Target, a threonine/serine exporter-like N-terminal domain-containing protein from Bacilli (possibly one domain of it): MDESRELNAVIDVIMLAGTILLKSGSEIYRVEDTMIRIAHSQGIVDCNVLAMPAAIFFSIENTNISRMKRVTSSSYNIEKVCDVNQVSRELVGGQIDLSTAFERLKEIRNQALPYTKFQVTIAATLSAPFFSIMFGGNTYDAFGAAIATLLGFLFLSM

Starting design, an 86-residue minibinder: PSPEEKRRFFDRMEAILDRLLDRSLEILEELAEAGVDSVDSRANLLLAFYAHMAMHLLQYTGDLDRTERLYRRHKRRIEEFKARRR

Computed backbone of the complex, before any changes:
């Protein structure tokens, strides 16, 4: 077996998982943690991961092996975050191999959402003030978010 | 905020979102019985709202496992509503 080919397969999985997470709105620390956990599970202990809003860097200590991927856009997609996490858990736990993990990650990357850009915009606009109220804003914040919630209900009844 | 404060916030938010989903699905069912054309589109909007709420919960609490279970439960209910219309 060509160990270079196997190593590249591991790195491909690491980079794809990180890219999907970053593009889906996951926190930087979660992107880095997931990539590191996959690397460690595959025997790559001495590695460095740096995730930034626009790019991901991966390297293996004391080698000339490194990868960079530019990430040009992102939007909230909790489904992809959850699905990548599930693939990661199964791979780290030994329930699936690298080939299966890579194929599942490619499917997740290509997954389409069931809602339109207009619906996403409305959902984002309503969810933020709703969450802010529950987070414990002042009286005006609570009133504004209550109104937003009522408008959401009226929209649903239309 | 402490881990306990995050846990209590999650508990409260989960309860509110569950009640909101109950009421929202009741309304959608009534609209479907009335023959409203846009019920599936409204269900998709509801799903988008719940997906965004899950992202907010994840970002605030950091609890991916619990957030995933909550989101998948809410999604399942919305998808079951859509499936019954077929």
């Amino acid at each position: 077996m060509d160990e270079s080919r196997e190593l590249n397969a591991v790195i491909d999985v690491i980079m794809l998982a990180g890219t999907i997470l970053l593009k889906s709105g996951s926190e930087i620390y979660r992107v880095e943690d997931t990539m590191i956990r996959i690397a460690h599970s595959q025997g790559i202990v001495d590695c460095n991961v740096l995730a930034m809003p626009a790019a991901i860097f991966f390297s293996i200590e004391n080698t000339n092996i490194s990868r960079m991927k530019r990430v040009t856009s992102s939007s909230y997609n909790i489904e992809k975050v959850c699905d990548v996490n599930q693939v990661s858990r199964e791979l780290v736990g030994g329930q699936i191999d690298l080939s299966t993990a890579f194929e599942r990650l490619k499917e997740i990357r290509n997954q389409a959402l069931p809602y339109t850009k207009f619906q996403v915009t409305i959902a984002a606009t309503l969810s933020a003030p709703f969450f802010s109220i529950m987070f414990g804003g002042n009286t005006y914040d609570a009133f504004g978010a209550a109104i937003a919630t009522l408008l959401g209900f009226l929209f649903l009844s239309m | 905020p402490s881990p306990e404060e995050k846990r209590r916030f999650f508990d409260r938010m989960e309860a509110i979102l569950d009640r909101l989903l109950d009421r929202s699905l009741e309304i959608l069912e009534e609209l479907a019985e009335a023959g409203v054309d846009s019920v599936d589109s409204r269900a998709n909007l509801l799903l988008a709202f719940y997906a965004h709420m899950a992202m907010h919960l994840l970002q605030y609490t950091g609890d991916l496992d619990r957030t995933e279970r909550l989101y998948r439960r809410h999604k399942r209910r919305i998808e079951e509503f859509k499936a019954r219309r077929r």

The site is mostly helical. Binder helix 2 runs through its middle, along target Tyr76, Tyr115 and the stretch from Gln119 to Phe131. Helix 1 covers a hydrophobic patch around target Phe130, Met134 and Phe135, while helix 3 meets a more polar surface where target Ile78 sits near Glu79, Asp83 and Arg89. All structures and binding effects described here are computational predictions, not laboratory measurements. Each candidate mutates the running best, initially the starting design.

Arg12Asn + Ile16Leu, in helix 1, scores level with the starting design and is not kept. Arg12 hydrogen-bonds to the backbone of target Met134, which the shorter Asn only grazes. Leu16 retains Ile's contacts with target Phe130 and Met134 and adds Phe143. The changes may offset each other, or both may matter little.

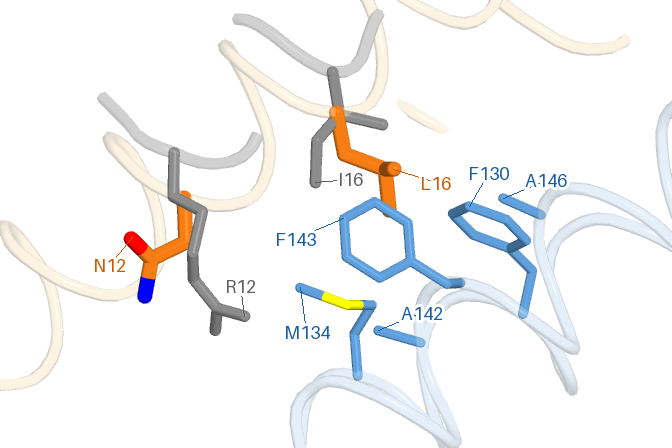
Arg12Asn + Ile16Leu near target Phe130, Met134 and Phe143, with old side chains gray, new ones orange and target residues blue. These views use one predicted model apiece and draw its polar contacts as dashes; the discussion ignores those that don't recur across predictions.

Phe49Trp + Glu68Met is predicted to bind more weakly and is dropped. In helix 2, Trp49 keeps Phe's contacts with target Leu126, Ser127 and Phe130 and also reaches Ala123 and Phe153. In helix 3, Met68 stays against target Cys82 but cannot form Glu's salt bridge to Arg89, and binder Leu64 loses target Arg30. Either the bulkier ring or the lost charge could be responsible.

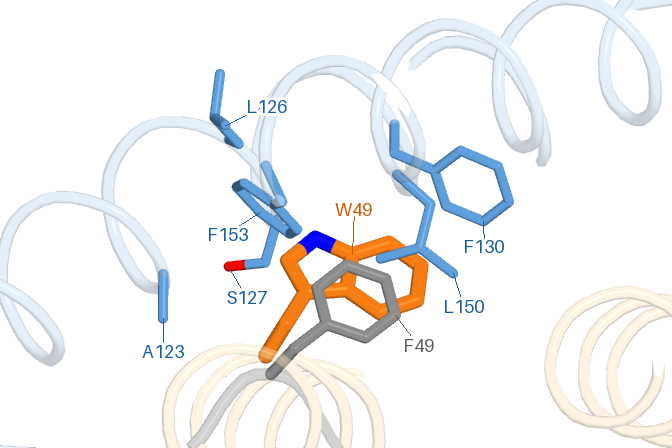
Phe49Trp beside target Leu126, Ser127, Phe130 and Phe153.

With Phe49Arg + Met55Leu, both in helix 2, predicted affinity decreases sharply. The binder cannot be placed reliably, so the new contacts are unknown. Arg brings a charge to the largely nonpolar surroundings of Phe49, which is a plausible cause, but branched Leu may also fit poorly where Met55 lies against target Gly25, Tyr76 and Ile78.

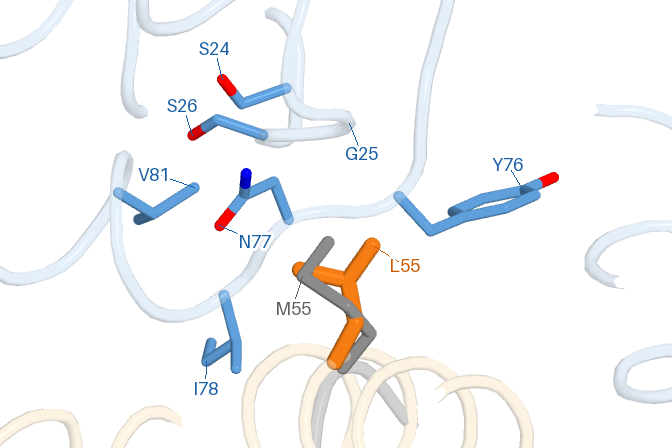
Met55Leu with target Gly25, Tyr76 and Ile78.

Tyr60Leu, at the end of helix 2, leaves predicted affinity about the same. Leu rests against target Phe131 and Phe135 just as Tyr does, suggesting that this contact needs neither the ring nor its hydroxyl. Tyr60 stays.

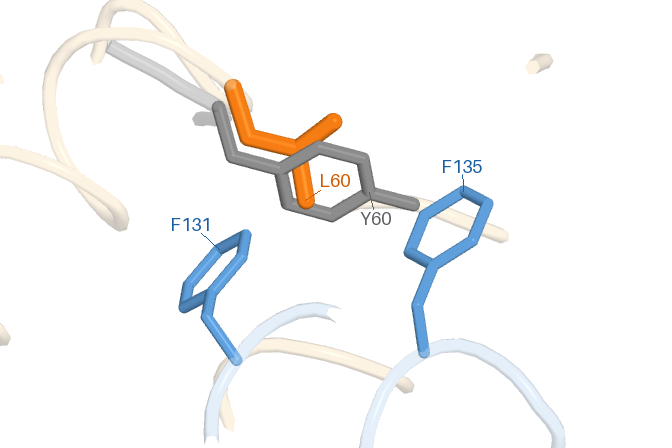
Tyr60Leu next to target Phe131 and Phe135.

Phe49Ala + Met53Ser + Leu58Ile, all in helix 2, scores far below the running best, and no trustworthy complex emerges. Originally, Phe49 and Met53 together cover target Leu126, Ser127, Phe130 and Phe131, while Leu58 only brushes the area around target Arg30 and Ile78. Shrinking the first two probably strips out central hydrophobic packing, though no mutation is tested alone.

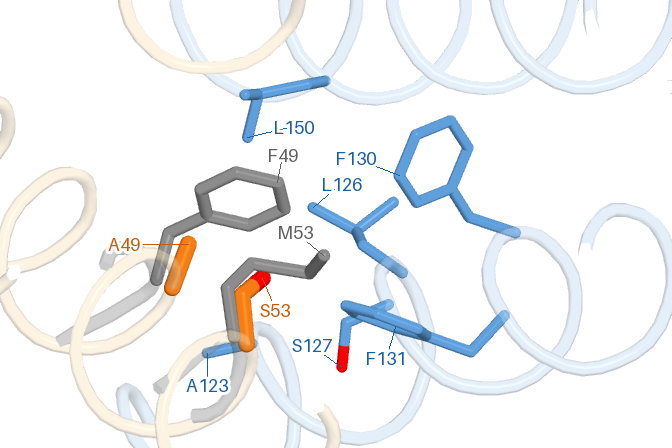
Phe49Ala + Met53Ser near target Leu126, Ser127, Phe130 and Phe131.

Ser41Ala, early in helix 2, makes no clear difference to predicted binding. The side-chain hydrogen bond to target Gln119 disappears with the hydroxyl, but the one from the binder backbone survives. New contacts elsewhere, including binder Leu46 with target Phe155, bring no net gain, and the starting design remains the running best.

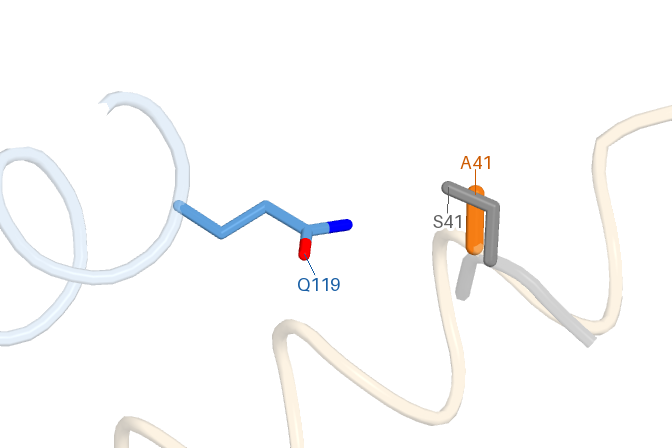
Ser41Ala beside target Gln119.

Tyr71Trp, in helix 3, is predicted to bind more tightly and becomes the running best. Like Tyr, Trp lies against target Ile78 and hydrogen-bonds to Glu79, although it no longer packs against that glutamate. The indole offers a broader nonpolar face while retaining a hydrogen-bond donor, which may suit this mixed surface. Helix 2 may contribute too: binder Leu46 gains target Phe153, Phe49 gains target Thr149, and Gln59 bonds to the backbone of target Gly25.

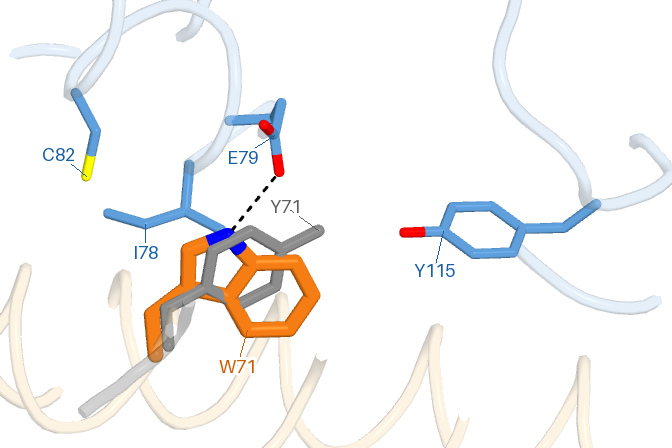
Tyr71Trp with target Ile78, Glu79 and Cys82.

Ser38Ala + Leu45Val scores on a par with the Trp71 design and is set aside. Loop residue 38 loses its glancing contact with target Ser157. In helix 2, the shorter Val45 keeps target Gln119 and Ile122 but gives up Phe153 and Leu156, while helix 1 picks up contacts with target Phe130 and Ala142. The full reach of Leu45 appears dispensable.

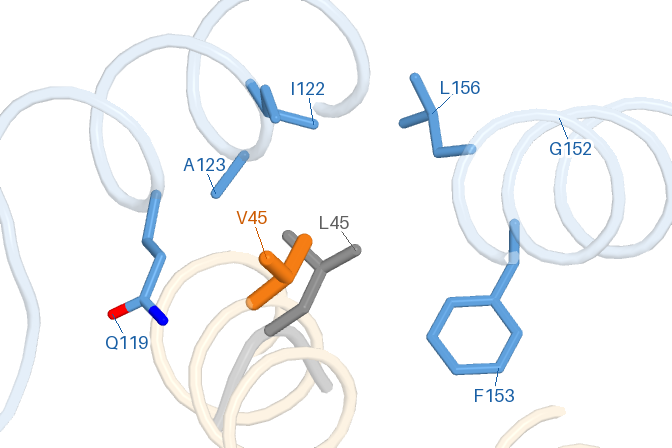
Leu45Val among target Gln119, Ile122, Phe153 and Leu156.

For Ser38Ala alone, predicted affinity is essentially unchanged. Ala makes no lasting contact with the target, so Ser's light touch on target Ser157 seems to be worth little. The running best still carries only Tyr71Trp.

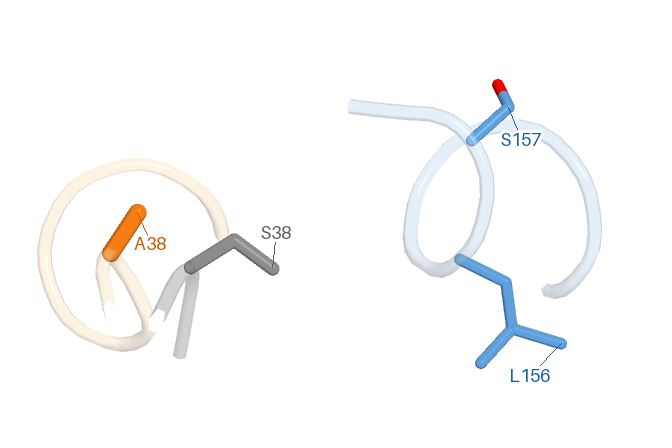
Ser38Ala near target Leu156 and Ser157.

With Leu31Met + Leu45Thr + Leu47Glu, predicted affinity increases, and all three are carried forward. In helix 2, Glu47 preserves Leu's packing against target Tyr115 and adds a hydrogen bond to it. Thr45 keeps target Gln119, Ile122 and Phe153, trading Leu156 for Ser157. In helix 1, Met31 just reaches target Leu154, where Leu had no stable partner. Glu47 is an attractive explanation, since a carboxylate pairs well with a tyrosine hydroxyl, but its share cannot be separated from the others.

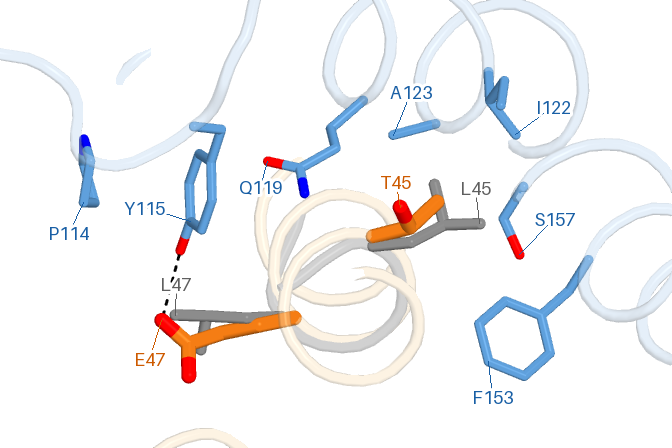
Leu45Thr + Leu47Glu with target Tyr115, Gln119, Ile122 and Phe153.

Ala51Asn + Gln59Asn, both in helix 2, scores above the running best and replaces it. Ala51 hardly reaches target Ile78, whereas Asn hydrogen-bonds to the backbone of target Tyr76 and Ile78. Asn59 gives up Gln's packing and hydrogen bond with target Tyr76, but bonds to the backbone of target Gly25 and Glu27. Binder Met55 also gains target Val81. Short amides seem well matched to the exposed backbone here, though either mutation could account for the gain.

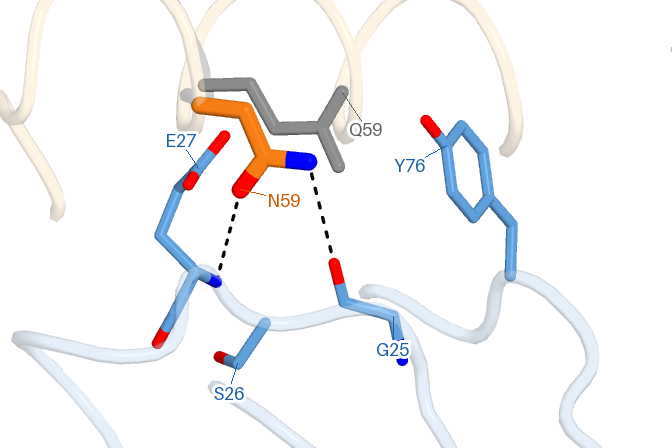
Gln59Asn beside target Gly25, Glu27 and Tyr76.

Arg42Ser, early in helix 2, is predicted to bind about as tightly as the running best and is not adopted. Arg bonds to the backbone of target Leu154 and lies along Ser157 and Met158, while Ser only skims target Phe153 and Ser157. These peripheral contacts apparently add little.

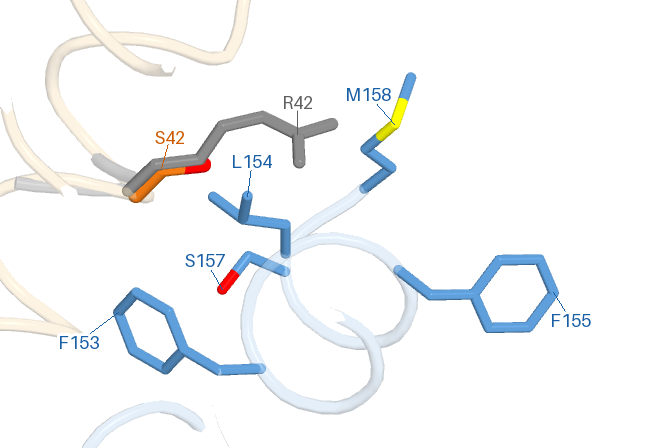
Arg42Ser near target Phe153, Leu154, Ser157 and Met158.

Ile16Val also produces no clear shift in predicted affinity. The smaller helix 1 side chain holds on to target Met134 and exchanges Ala142 for Phe130, so one nonpolar contact may stand in for another.

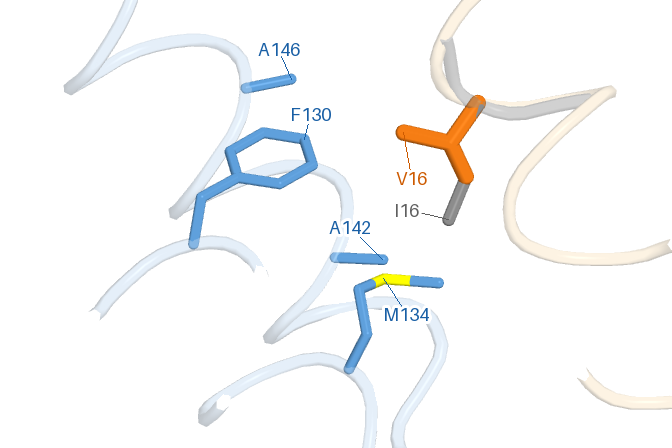
Ile16Val with target Phe130, Met134 and Ala142.

Ile16Ala scores about even with the running best. Ala loses target Ala142 and touches only Met134, which suggests that bulk at this position is not essential. Ile16 is retained.

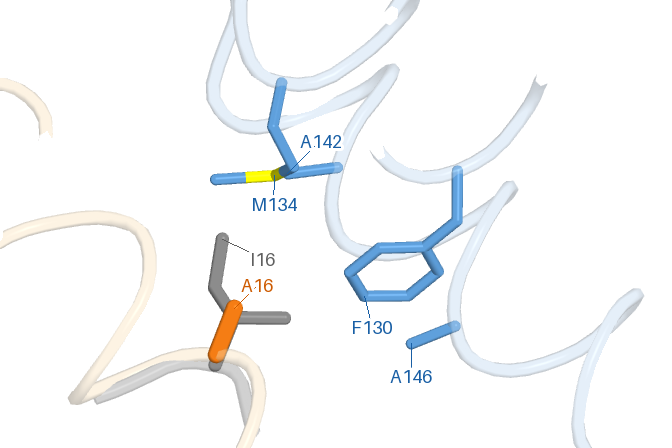
Ile16Ala with target Phe130, Met134 and Ala142.

Met55Arg + Leu58Ala, in helix 2, is predicted to bind much more weakly and is discarded. Arg55 still meets target Gly25 and Tyr76 but loses Met's contacts with Asn77, Ile78 and Val81. Ala58 makes a backbone hydrogen bond to target Arg30 in place of Leu's packing against Arg30 and Ile78. Binder Asn51 and Asn59 also lose their bonds to the backbone of target Tyr76 and Glu27, respectively. Uncovering Ile78 and putting a charge nearby are likely costs, although the two mutations cannot be disentangled.

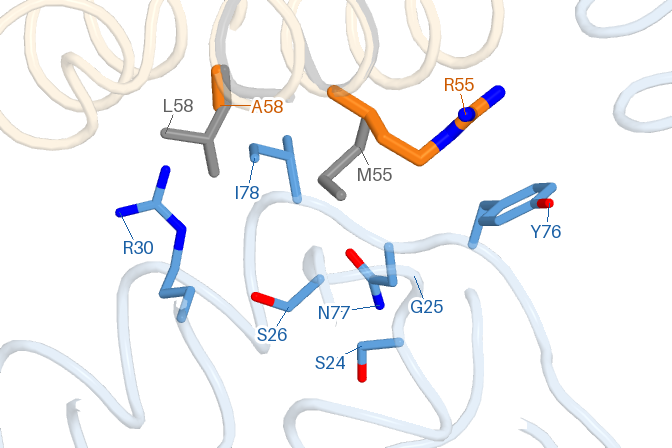
Met55Arg + Leu58Ala among target Gly25, Arg30, Tyr76 and Ile78.

With Phe9Ile + His52Phe, predicted affinity holds steady, and neither is kept. In helix 1, Ile9 retains target Phe135 but loses Phe131 and Met134. In helix 2, Phe52 takes over His's contacts with target Tyr76, Ala123 and Ala124 and adds Val120. Either ring seems to fit, although a gain there could be masking a loss at position 9.

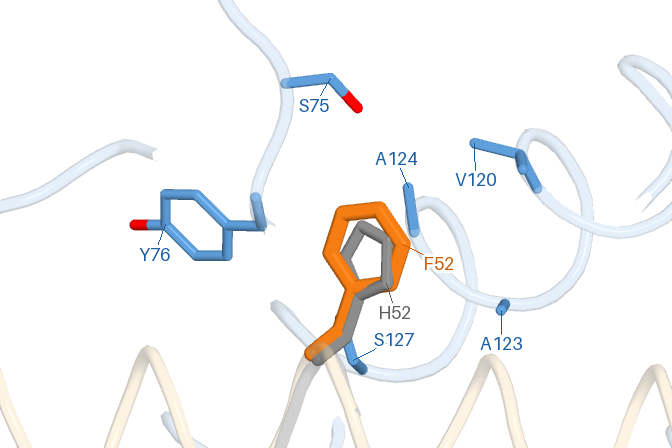
His52Phe beside target Tyr76, Val120, Ala123 and Ala124.

Ile27Phe + Leu57Phe + Arg72Lys, one mutation per helix, scores much like the running best, which stays in place. Phe27 meets target Leu156 instead of Leu150 and Leu154, Phe57 only grazes target Phe131 where Leu packed against it, and Lys72 loses Arg's salt bridges to target Glu79 and Asp83. Other contacts are both gained and lost, and the pattern does not readily explain the neutral result.

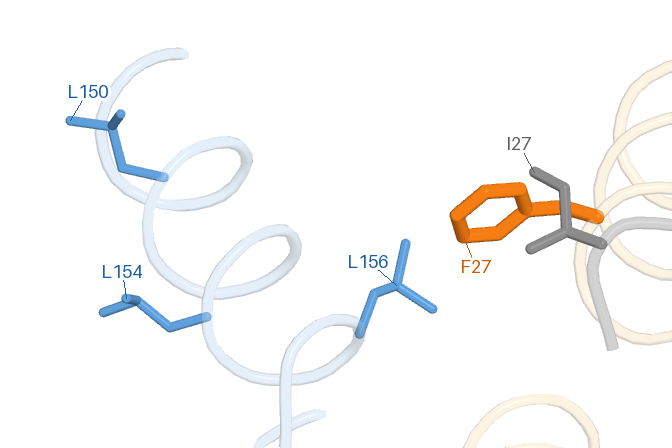
Ile27Phe near target Leu150, Leu154 and Leu156.

Ile16Leu + Leu64Val leaves predicted binding roughly where it is and is not taken up. Leu16 keeps target Met134 and swaps Ala142 for Phe130, while Val64, in helix 3, touches target Asn85 as Leu does. The salt bridge from binder Glu68 to target Arg89, absent in the running best, reappears without evident benefit.

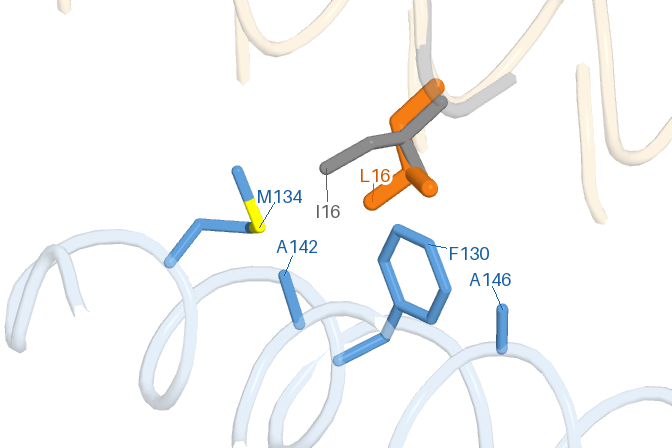
Ile16Leu with target Phe130, Met134 and Ala142.

The best design overall carries Leu31Met + Leu45Thr + Leu47Glu + Ala51Asn + Gln59Asn + Tyr71Trp. It is predicted to bind far more tightly than the starting design, with a confidently modelled interface.

Final sequence: PSPEEKRRFFDRMEAILDRLLDRSLEILEEMAEAGVDSVDSRANTLEAFYNHMAMHLLNYTGDLDRTERLWRRHKRRIEEFKARRR

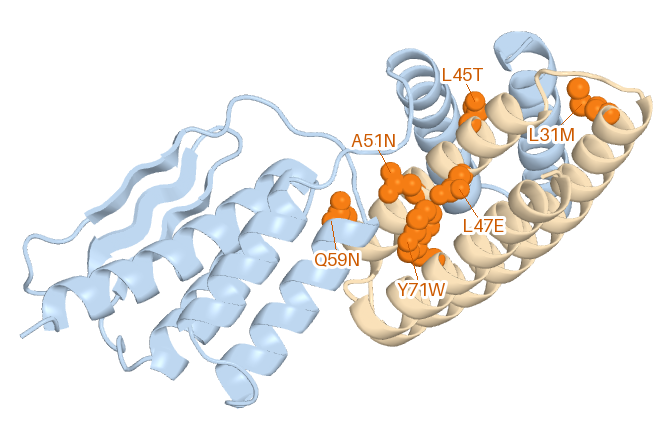
The whole final complex, with the target pale blue, the binder pale orange and the side chains that differ from the start as orange spheres.

The predictions favor a binder whose helix 2 presents a substantial hydrophobic face: Phe49 and Met53 against the target surface from Leu126 to Phe131, and Met55 and Leu58 around target Ile78. Around that core, they favor side chains that make well-placed hydrogen bonds: Glu47 to target Tyr115, Asn51 to the backbone of target Tyr76 and Ile78, and Asn59 to that of target Gly25 and Glu27. These preferences rest on grouped mutations. Only Trp71, a large aromatic donor beside target Ile78 and Glu79, is shown to raise predicted affinity on its own.

Binder positions 16, 38, 41, 42 and 60 tolerate the smaller side chains tried, and position 45 accepts Val or Thr in combination with other mutations. The predictions argue against combinations that put Arg at 49 or 55 or cut the core down to Ala or Ser, and against Trp49 paired with Met68. Extra contacts or salt bridges alone are not a dependable sign of tighter predicted binding.